# A nanobody against a DUF4440 domain-containing protein

An aspartate on a loop of the target, a DUF4440 domain-containing protein from the PVC group, lay where two of the starting nanobody's loops, CDR2 and CDR3, met. The rest of the site comprised a helix, further loops and parts of several strands.

Target sequence: MNSTSNDGEKMEKQMWEDIKAKNWEVVESKIAEGFQSVHQDGARDRASEISLIKNLNVGRVEFNDFKSTMSGDNVVVTYMISVQETIDLEQLPTKPTPRLSVWKKGARDWQWICHANLNPIP

Starting nanobody: QVQLVESGGGMVQPGGSLRLSCAASGFIFKFFSTSWVRRAPGKGPEWVSTIKRGGGRTSYADSVKGRFTISRDNAKNTLYLQMNSLKPEDTALYYCAREVSYSLGLKATHWGQGTQVTVSS

Folding the sequences together gives this model.
Amino acid sequence: MNSTSNDGEKMEKQMWEDIKAKNWEVVESKIAEGFQSVHQDGARDRASEISLIKNLNVGRVEFNDFKSTMSGDNVVVTYMISVQETIDLEQLPTKPTPRLSVWKKGARDWQWICHANLNPIP
Amino acid sequence: QVQLVESGGGMVQPGGSLRLSCAASGFIFKFFSTSWVRRAPGKGPEWVSTIKRGGGRTSYADSVKGRFTISRDNAKNTLYLQMNSLKPEDTALYYCAREVSYSLGLKATHWGQGTQVTVSS
């Protein structure tokens, strides 16, 4: 019963590590069938999120300001992240972005059910 | 393998019109935002227009607003650029690009070979 804020932070950090390591089988298994996300280019469903994140080359990540809350079988996680990214060997700008994720307890494991990538604060 | 093939360029007089096409293959076109970028002789790349993957959200460089219209047909895997009221400064090699999302926005990552547009008397 007692999932702590620590569990939400751990799951979110592990997802970023799995993406960084390109462990796509693991990443896909953690994304729920009803998944939705929103980014600067608009909303994504599970299929489009998976297709788009496979183009990422994630380097160093820096997390700040984690908060986790629990509502029933859901853990809501908010945080700031700076992500070092490369596309086609070009290093992209890095700036903190606010994030929100929800993890829902499934039959066997927790699953990512939504993610928001918000514009950085000026 | 991702392929983008531009077509529809040519020579046209000032004030004329052209419609560019970009045929996409090797990826699920409807999942990706796409854009037009141009390169004038002796200059670096200049972003022209972007259309989000849903097709409803478009943006344009100030230099082409009101004259160019970007559109896409996700069923045909094709991106379009309707260019009206063409000016000599629109002369450039026009590329279509696939955009990928990263933390701060979109980045063009795949390009065609381009189609030449020449606007001259």

The aspartate was the target's Asp41. Residues are numbered sequentially along each chain, without an antibody numbering scheme. All structures and binding outcomes were computed, and none was measured. Each design was built on the baseline, the best sequence up to that point.

## Tyr102Leu/Gly105Asp

In CDR3, Tyr102 rested on the target's Glu85 and Leu92, while Gly105 grazed its Gln40. The double substitution was predicted to be a strongly affinity-reducing change and was discarded. No reliable binding pose emerged, so the cause could have been the lost ring, the acid replacing a flexible glycine, or both.

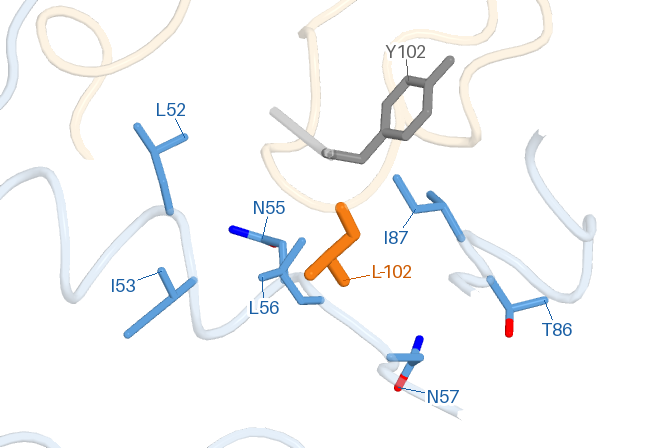
Tyr102Leu is laid onto the earlier pose near target Leu52, Asn55, Leu56 and Ile87, with the old side chain gray, the new one orange and target residues blue. These views use one predicted model apiece and draw its polar contacts as dashes; only those that persist from model to model count as bonds in the text.

## Lys30Asp/Leu106Ile

Lys30 in CDR1 had no stable contact, and Leu106 in CDR3 lay against the target's Asp41. With these substitutions, predicted binding went up, and the design became the baseline. Ile106 still met Asp41. The binder's Ser101 exchanged a hydrogen bond to target Arg44 for contact with Leu52, and its Val100 left target Asn55. These shifts did not clearly explain the gain, and neither substitution could be credited alone.

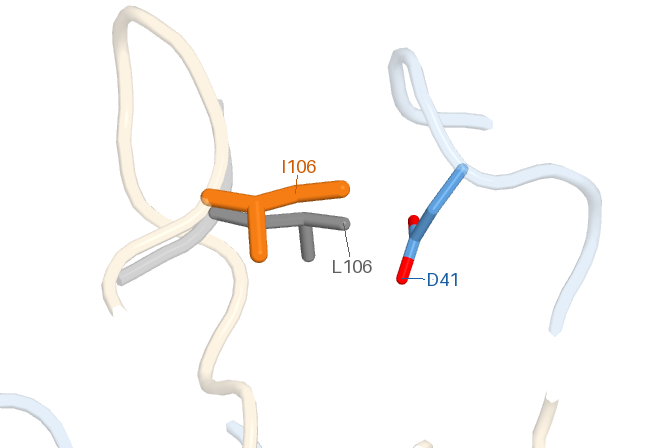
Leu106Ile is shown beside target Asp41.

## Thr34Ser/Lys52Phe/Arg53Val

In this baseline, neither Thr34 in CDR1 nor Lys52 in CDR2 touched the target consistently. The binder's Arg53 formed a salt bridge with target Asp41 and a hydrogen bond to the Ala43 backbone, but also pressed against the positively charged Arg44. The computed verdict was a probable improvement, and all three substitutions were carried forward.

Phe52 now covered Asp41. Val53 fitted against target Asp41, Gly42 and Arg44, with a hydrogen bond between its backbone and that of Asp41. The binder also gained hydrogen bonds from Ser33 to Asp41 and from the Phe31 backbone to Arg44, and its Phe32 reached target Asn55. Closer fit and relief of charge repulsion may together have outweighed the lost salt bridge.

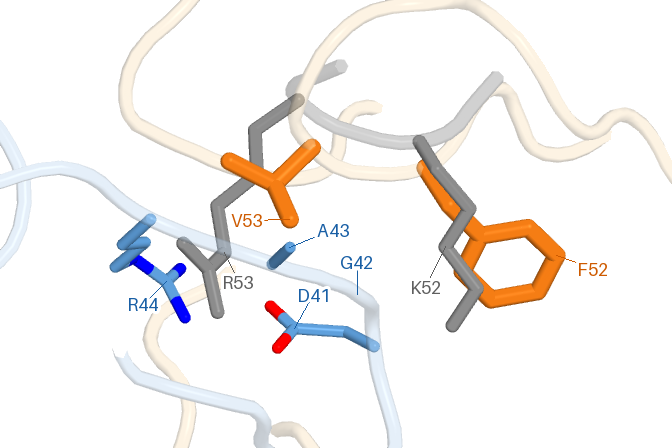
Arg53Val and Lys52Phe are shown with target Asp41 through Arg44, the old binder laid onto the new pose.

## Phe29Leu/Glu99Leu/Lys107Ile

Phe29 in CDR1 and Glu99 in CDR3 had no lasting target contact. Lys107 lay across the target's Ile87 and Leu92 and paired with its Glu90. When these substitutions were made, modelled binding rose, giving a new baseline.

Leu29 and Leu99 made no stable contact either, and Ile107 only brushed Ile87 and Leu92. The binder's Phe32 gained contact with target Leu52, and its Ser101 with target His39, while hydrogen bonds from binder residues Val53, Arg57 and Ser103 were lost. The contacts left the improvement largely unexplained.

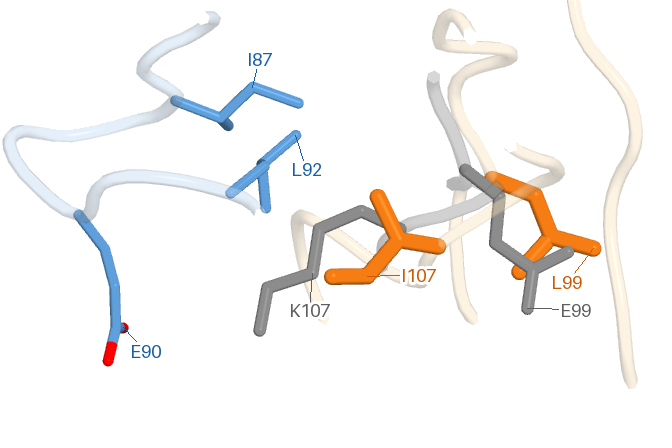
Lys107Ile and Glu99Leu are shown with target Ile87, Glu90 and Leu92.

## Val53Arg/Val100Leu

Val53 sat on the target's Asp41 loop, and Val100 in CDR3 touched its Ile87. Against the baseline, predicted binding was weaker, and the pair was dropped. Arg53 hydrogen-bonded to target Ala43 and Ser48, and Leu100 additionally reached Leu52, Asn55 and Leu56. However, the arginine returned to the vicinity of Arg44 without recovering its salt bridge, and the binder's Phe32 and Ser101 lost their recently gained contacts. Repulsion or crowding may have cancelled the benefit of the new interactions.

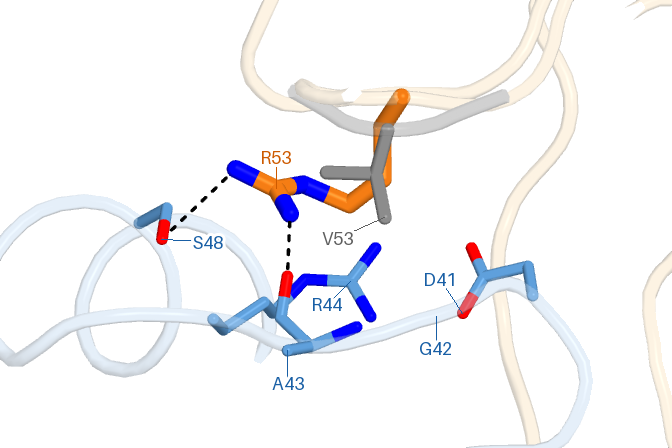
Val53Arg is shown with target Asp41, Ala43, Arg44 and Ser48.

## Ser101Trp/Leu104Ile/Ile106Lys

Within CDR3, Ser101 touched target His39 and Leu52, Leu104 lay on target Pro93, Thr94, Lys95 and Pro120, and Ile106 met Asp41. The variant lost much of its predicted affinity and was set aside. Trp101 lay instead on target Gln40 and Asp41, Ile104 missed Pro120, and Lys106 found no steady partner. The binder's Ser103 lost backbone hydrogen bonds to target Gln40 and Asn117, suggesting that the loop had been unseated.

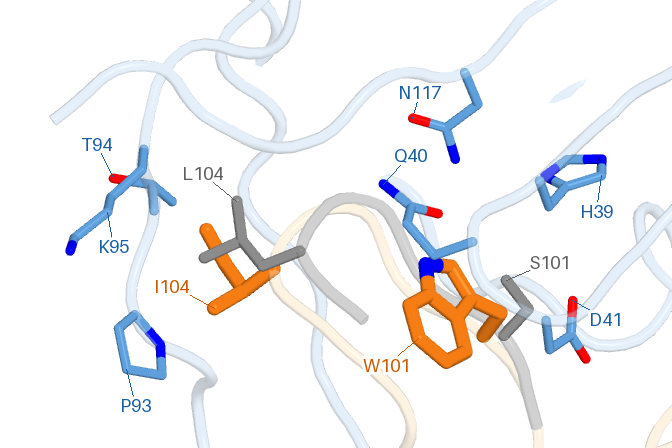
Leu104Ile and Ser101Trp are shown with target His39 through Asp41 and Pro93 through Lys95.

## Arg98Gln/Ile106Thr

Arg98, at the start of CDR3, hydrogen-bonded to Asn55 in the target's helix, while Ile106 leaned on Asp41. In the modelled complex this was a sharply affinity-reducing change, and the baseline stood. Neither new residue held a target contact, possibly because both smaller side chains fell short of their partners.

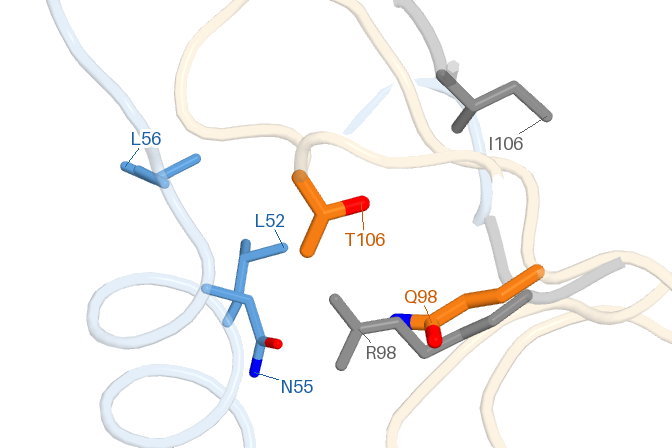
Ile106Thr and Arg98Gln are shown with target Leu52, Asn55 and Leu56, the old binder laid onto the new pose.

## Ser33Lys/Arg57Phe/Tyr102Arg

Ser33 in CDR1 hydrogen-bonded to target Asp41, Arg57 in CDR2 skimmed Gln40 and Asp41, and Tyr102 rested on Glu85 and Leu92. Predicted binding went down steeply, and the design was not kept. It could not be placed reliably, which left the cause open. Adding positive charges near target acids was evidently not enough in this combination.

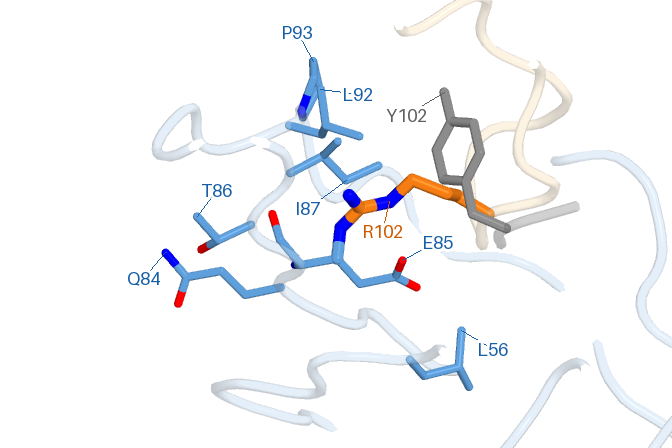
Tyr102Arg is shown with target Glu85, Ile87 and Leu92.

## Phe31Ile/Ser33Lys/Val100Trp

Phe31 in CDR1 lay along the target's helix at Ala47, Ser48 and Ser51, Ser33 bonded to Asp41, and Val100 touched Ile87. The prediction was a probable impairment, and a large one, so the baseline was retained. No dependable pose was found. Losing a flat ring while enlarging two small residues may have spoiled the fit.

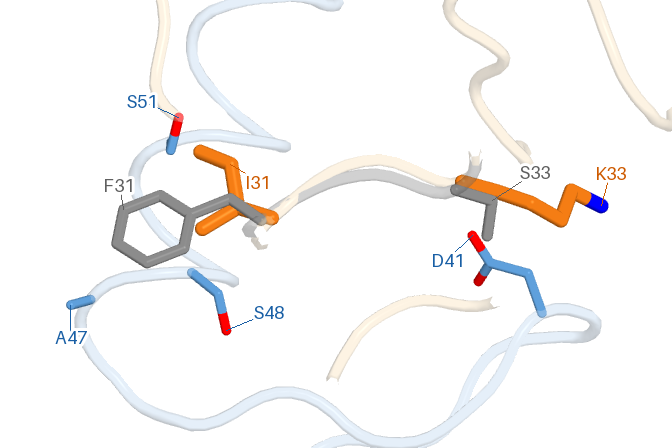
Phe31Ile and Ser33Lys are laid onto the earlier pose beside target Asp41, Ala47, Ser48 and Ser51.

## Phe52Met/Arg98Asn

Phe52 covered target Asp41, and Arg98 bonded to target Asn55. With both replaced, computed binding fell far below the baseline, and the pair was rejected. There was no trustworthy pose to interpret, although another failure involving a shorter residue at binder position 98 was consistent with a need for arginine's reach.

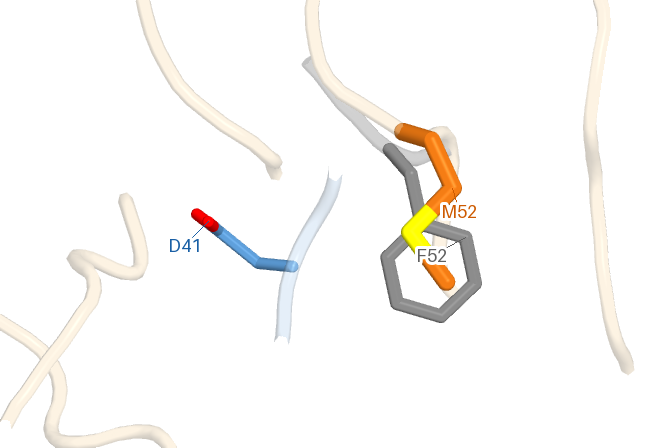
Phe52Met is shown beside target Asp41.

## Phe31Asn/Ser101Asp/Ser103His

Phe31 lay on the target's helix and Ser101 against its His39 and Leu52. Ser103 made backbone hydrogen bonds to target Gln40, Glu85 and Asn117, and a side-chain bond to Glu85. Relative to the baseline, expected binding was far weaker, and nothing was carried forward. No convincing pose remained, but lost aromatic contact and an added charge beside a leucine were plausible costs.

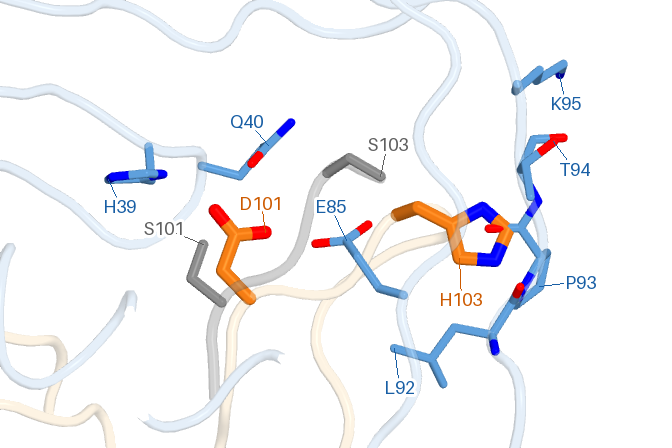
Ser103His and Ser101Asp are laid onto the earlier pose near target His39, Gln40 and Glu85.

## Phe52His/Ser103Ala/Ile106His

Phe52 and Ile106 both bordered target Asp41, and the Ser103 hydroxyl bonded to target Glu85. This variant lost predicted affinity heavily and was abandoned. Without a credible pose, the effect of the more polar histidines could not be separated from that of the missing hydroxyl.

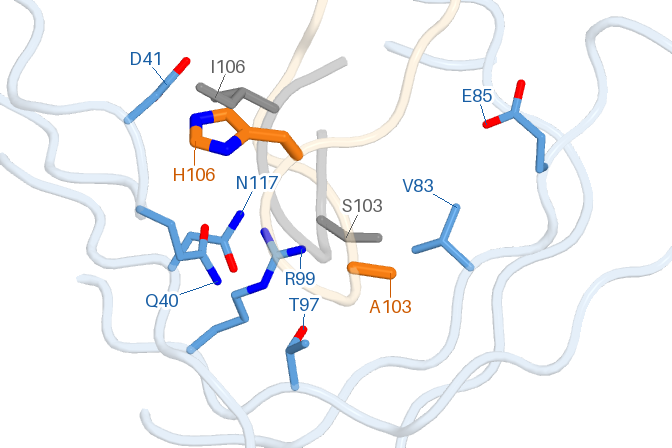
Ser103Ala and Ile106His are shown with target Gln40, Asp41, Glu85 and Asn117.

## Phe31Tyr/Val100Trp/Leu104Ile

Phe31 lay on the target's helix, Val100 on its Ile87, and Leu104 on Pro93 through Lys95 and Pro120. The combination was computed to be a severely affinity-reducing change and was not adopted.

Tyr31 preserved the old contacts, Ile104 traded target Thr94 for Thr97, and Trp100 extended to Asn55. Meanwhile the binder's Phe32 lost target Leu52 and Asn55, and its Arg98 lost the Asn55 hydrogen bond. The bulky indole may have displaced both from the helix.

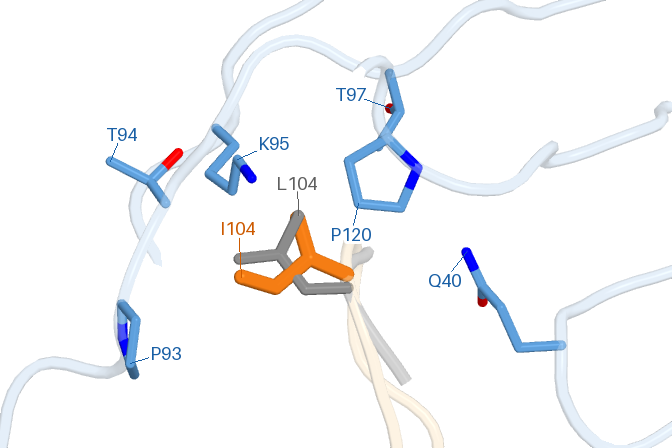
Leu104Ile is shown with target Pro93, Thr94, Lys95, Thr97 and Pro120.

## Phe31Tyr/Phe32Tyr/Ser103Gln

Phe31 and Phe32 lined the target's helix, the latter at Leu52 and Asn55, while Ser103 bonded to target Gln40, Glu85 and Asn117. Predicted binding stayed about where it was, and the baseline was unchanged.

Tyr31 again behaved like phenylalanine, and Tyr32 hydrogen-bonded to target Ser51 and Asn55. Gln103 kept the backbone bonds and added bonds to target Ile81, Thr94, Lys95 and Thr97. Target Glu85, however, lost its side-chain bond from this position and its contact with the binder's Tyr102. Those losses, and the cost of stripping water from polar groups, may have offset the gains.

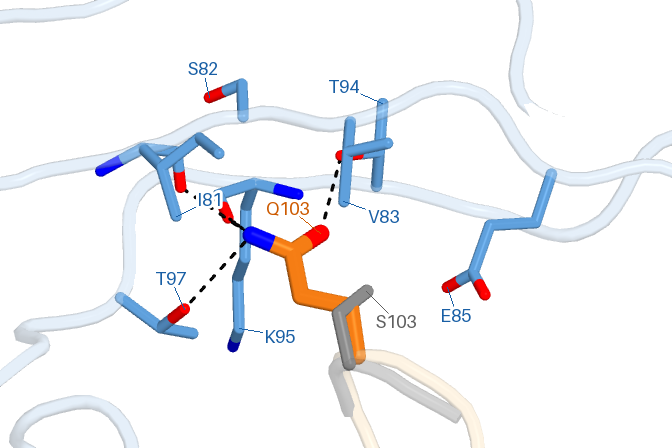
Ser103Gln is shown with target Ile81, Val83, Glu85, Thr94, Lys95 and Thr97.

## Val53Ile/Tyr102Leu/Leu104Gly

Val53 sat on the target's Asp41 loop, Tyr102 on its Glu85 and Leu92, and Leu104 on the patch around Pro93 and Pro120. Computation indicated a probable, large impairment, and the design was discarded. Ile53 and Leu102 retained their predecessors' partners, but Gly104 scarcely reached the target, and the binder's Ser103 lost its backbone bond to Gln40. Removing the side chain at 104 probably uncovered the patch and loosened the loop, though that substitution was not tested alone.

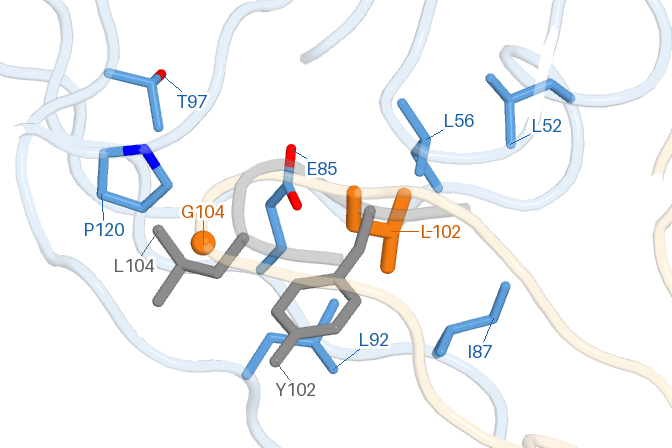
Tyr102Leu and Leu104Gly are shown with target Glu85, Ile87, Leu92, Thr97 and Pro120.

## The resulting design and the target's preferences

The best design carried Phe29Leu/Lys30Asp/Thr34Ser/Lys52Phe/Arg53Val/Glu99Leu/Leu106Ile/Lys107Ile. It was predicted to bind far better than the starting nanobody, through a confidently modelled interface.

Final nanobody: QVQLVESGGGMVQPGGSLRLSCAASGFILDFFSSSWVRRAPGKGPEWVSTIFVGGGRTSYADSVKGRFTISRDNAKNTLYLQMNSLKPEDTALYYCARLVSYSLGIIATHWGQGTQVTVSS

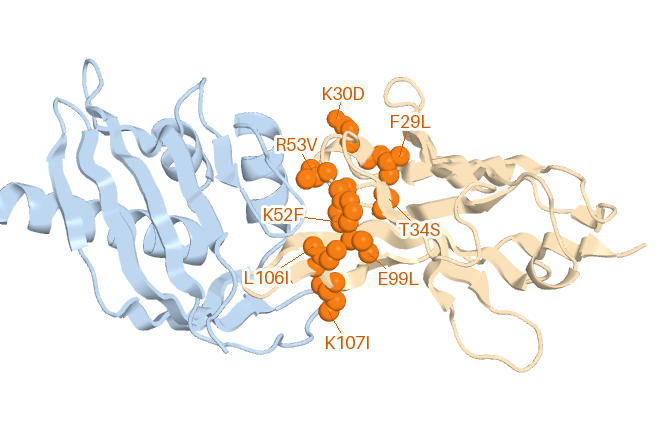
The whole complex is shown with the target pale blue, the binder pale orange and the side chains that differ from the start as orange spheres.

Because substitutions always came in groups, the preferences at individual positions remained inferences. Around the target's Asp41, the predictions favored a close, uncharged surface made of the binder's Phe52, Val53 and Ile106, with a hydrogen bond from the small Ser33. Along the target's helix they favored aromatic rings at binder positions 31 and 32, where tyrosine appeared tolerable, and the long Arg98 reaching target Asn55.

In CDR3 they favored compact residues at 100 and 101, Tyr102 against target Glu85 and Leu92, and Leu104 on the proline-bordered patch. Position 103 supplied backbone hydrogen bonds with either serine or glutamine. The predictions disfavored designs that put tryptophan at 100 or 101, shortened Arg98, removed the side chain at 104, or placed a polar residue at 106. They also disfavored those that met Asp41 with new positive charges at 33, 53 or 106, perhaps because the same target loop carried Arg44.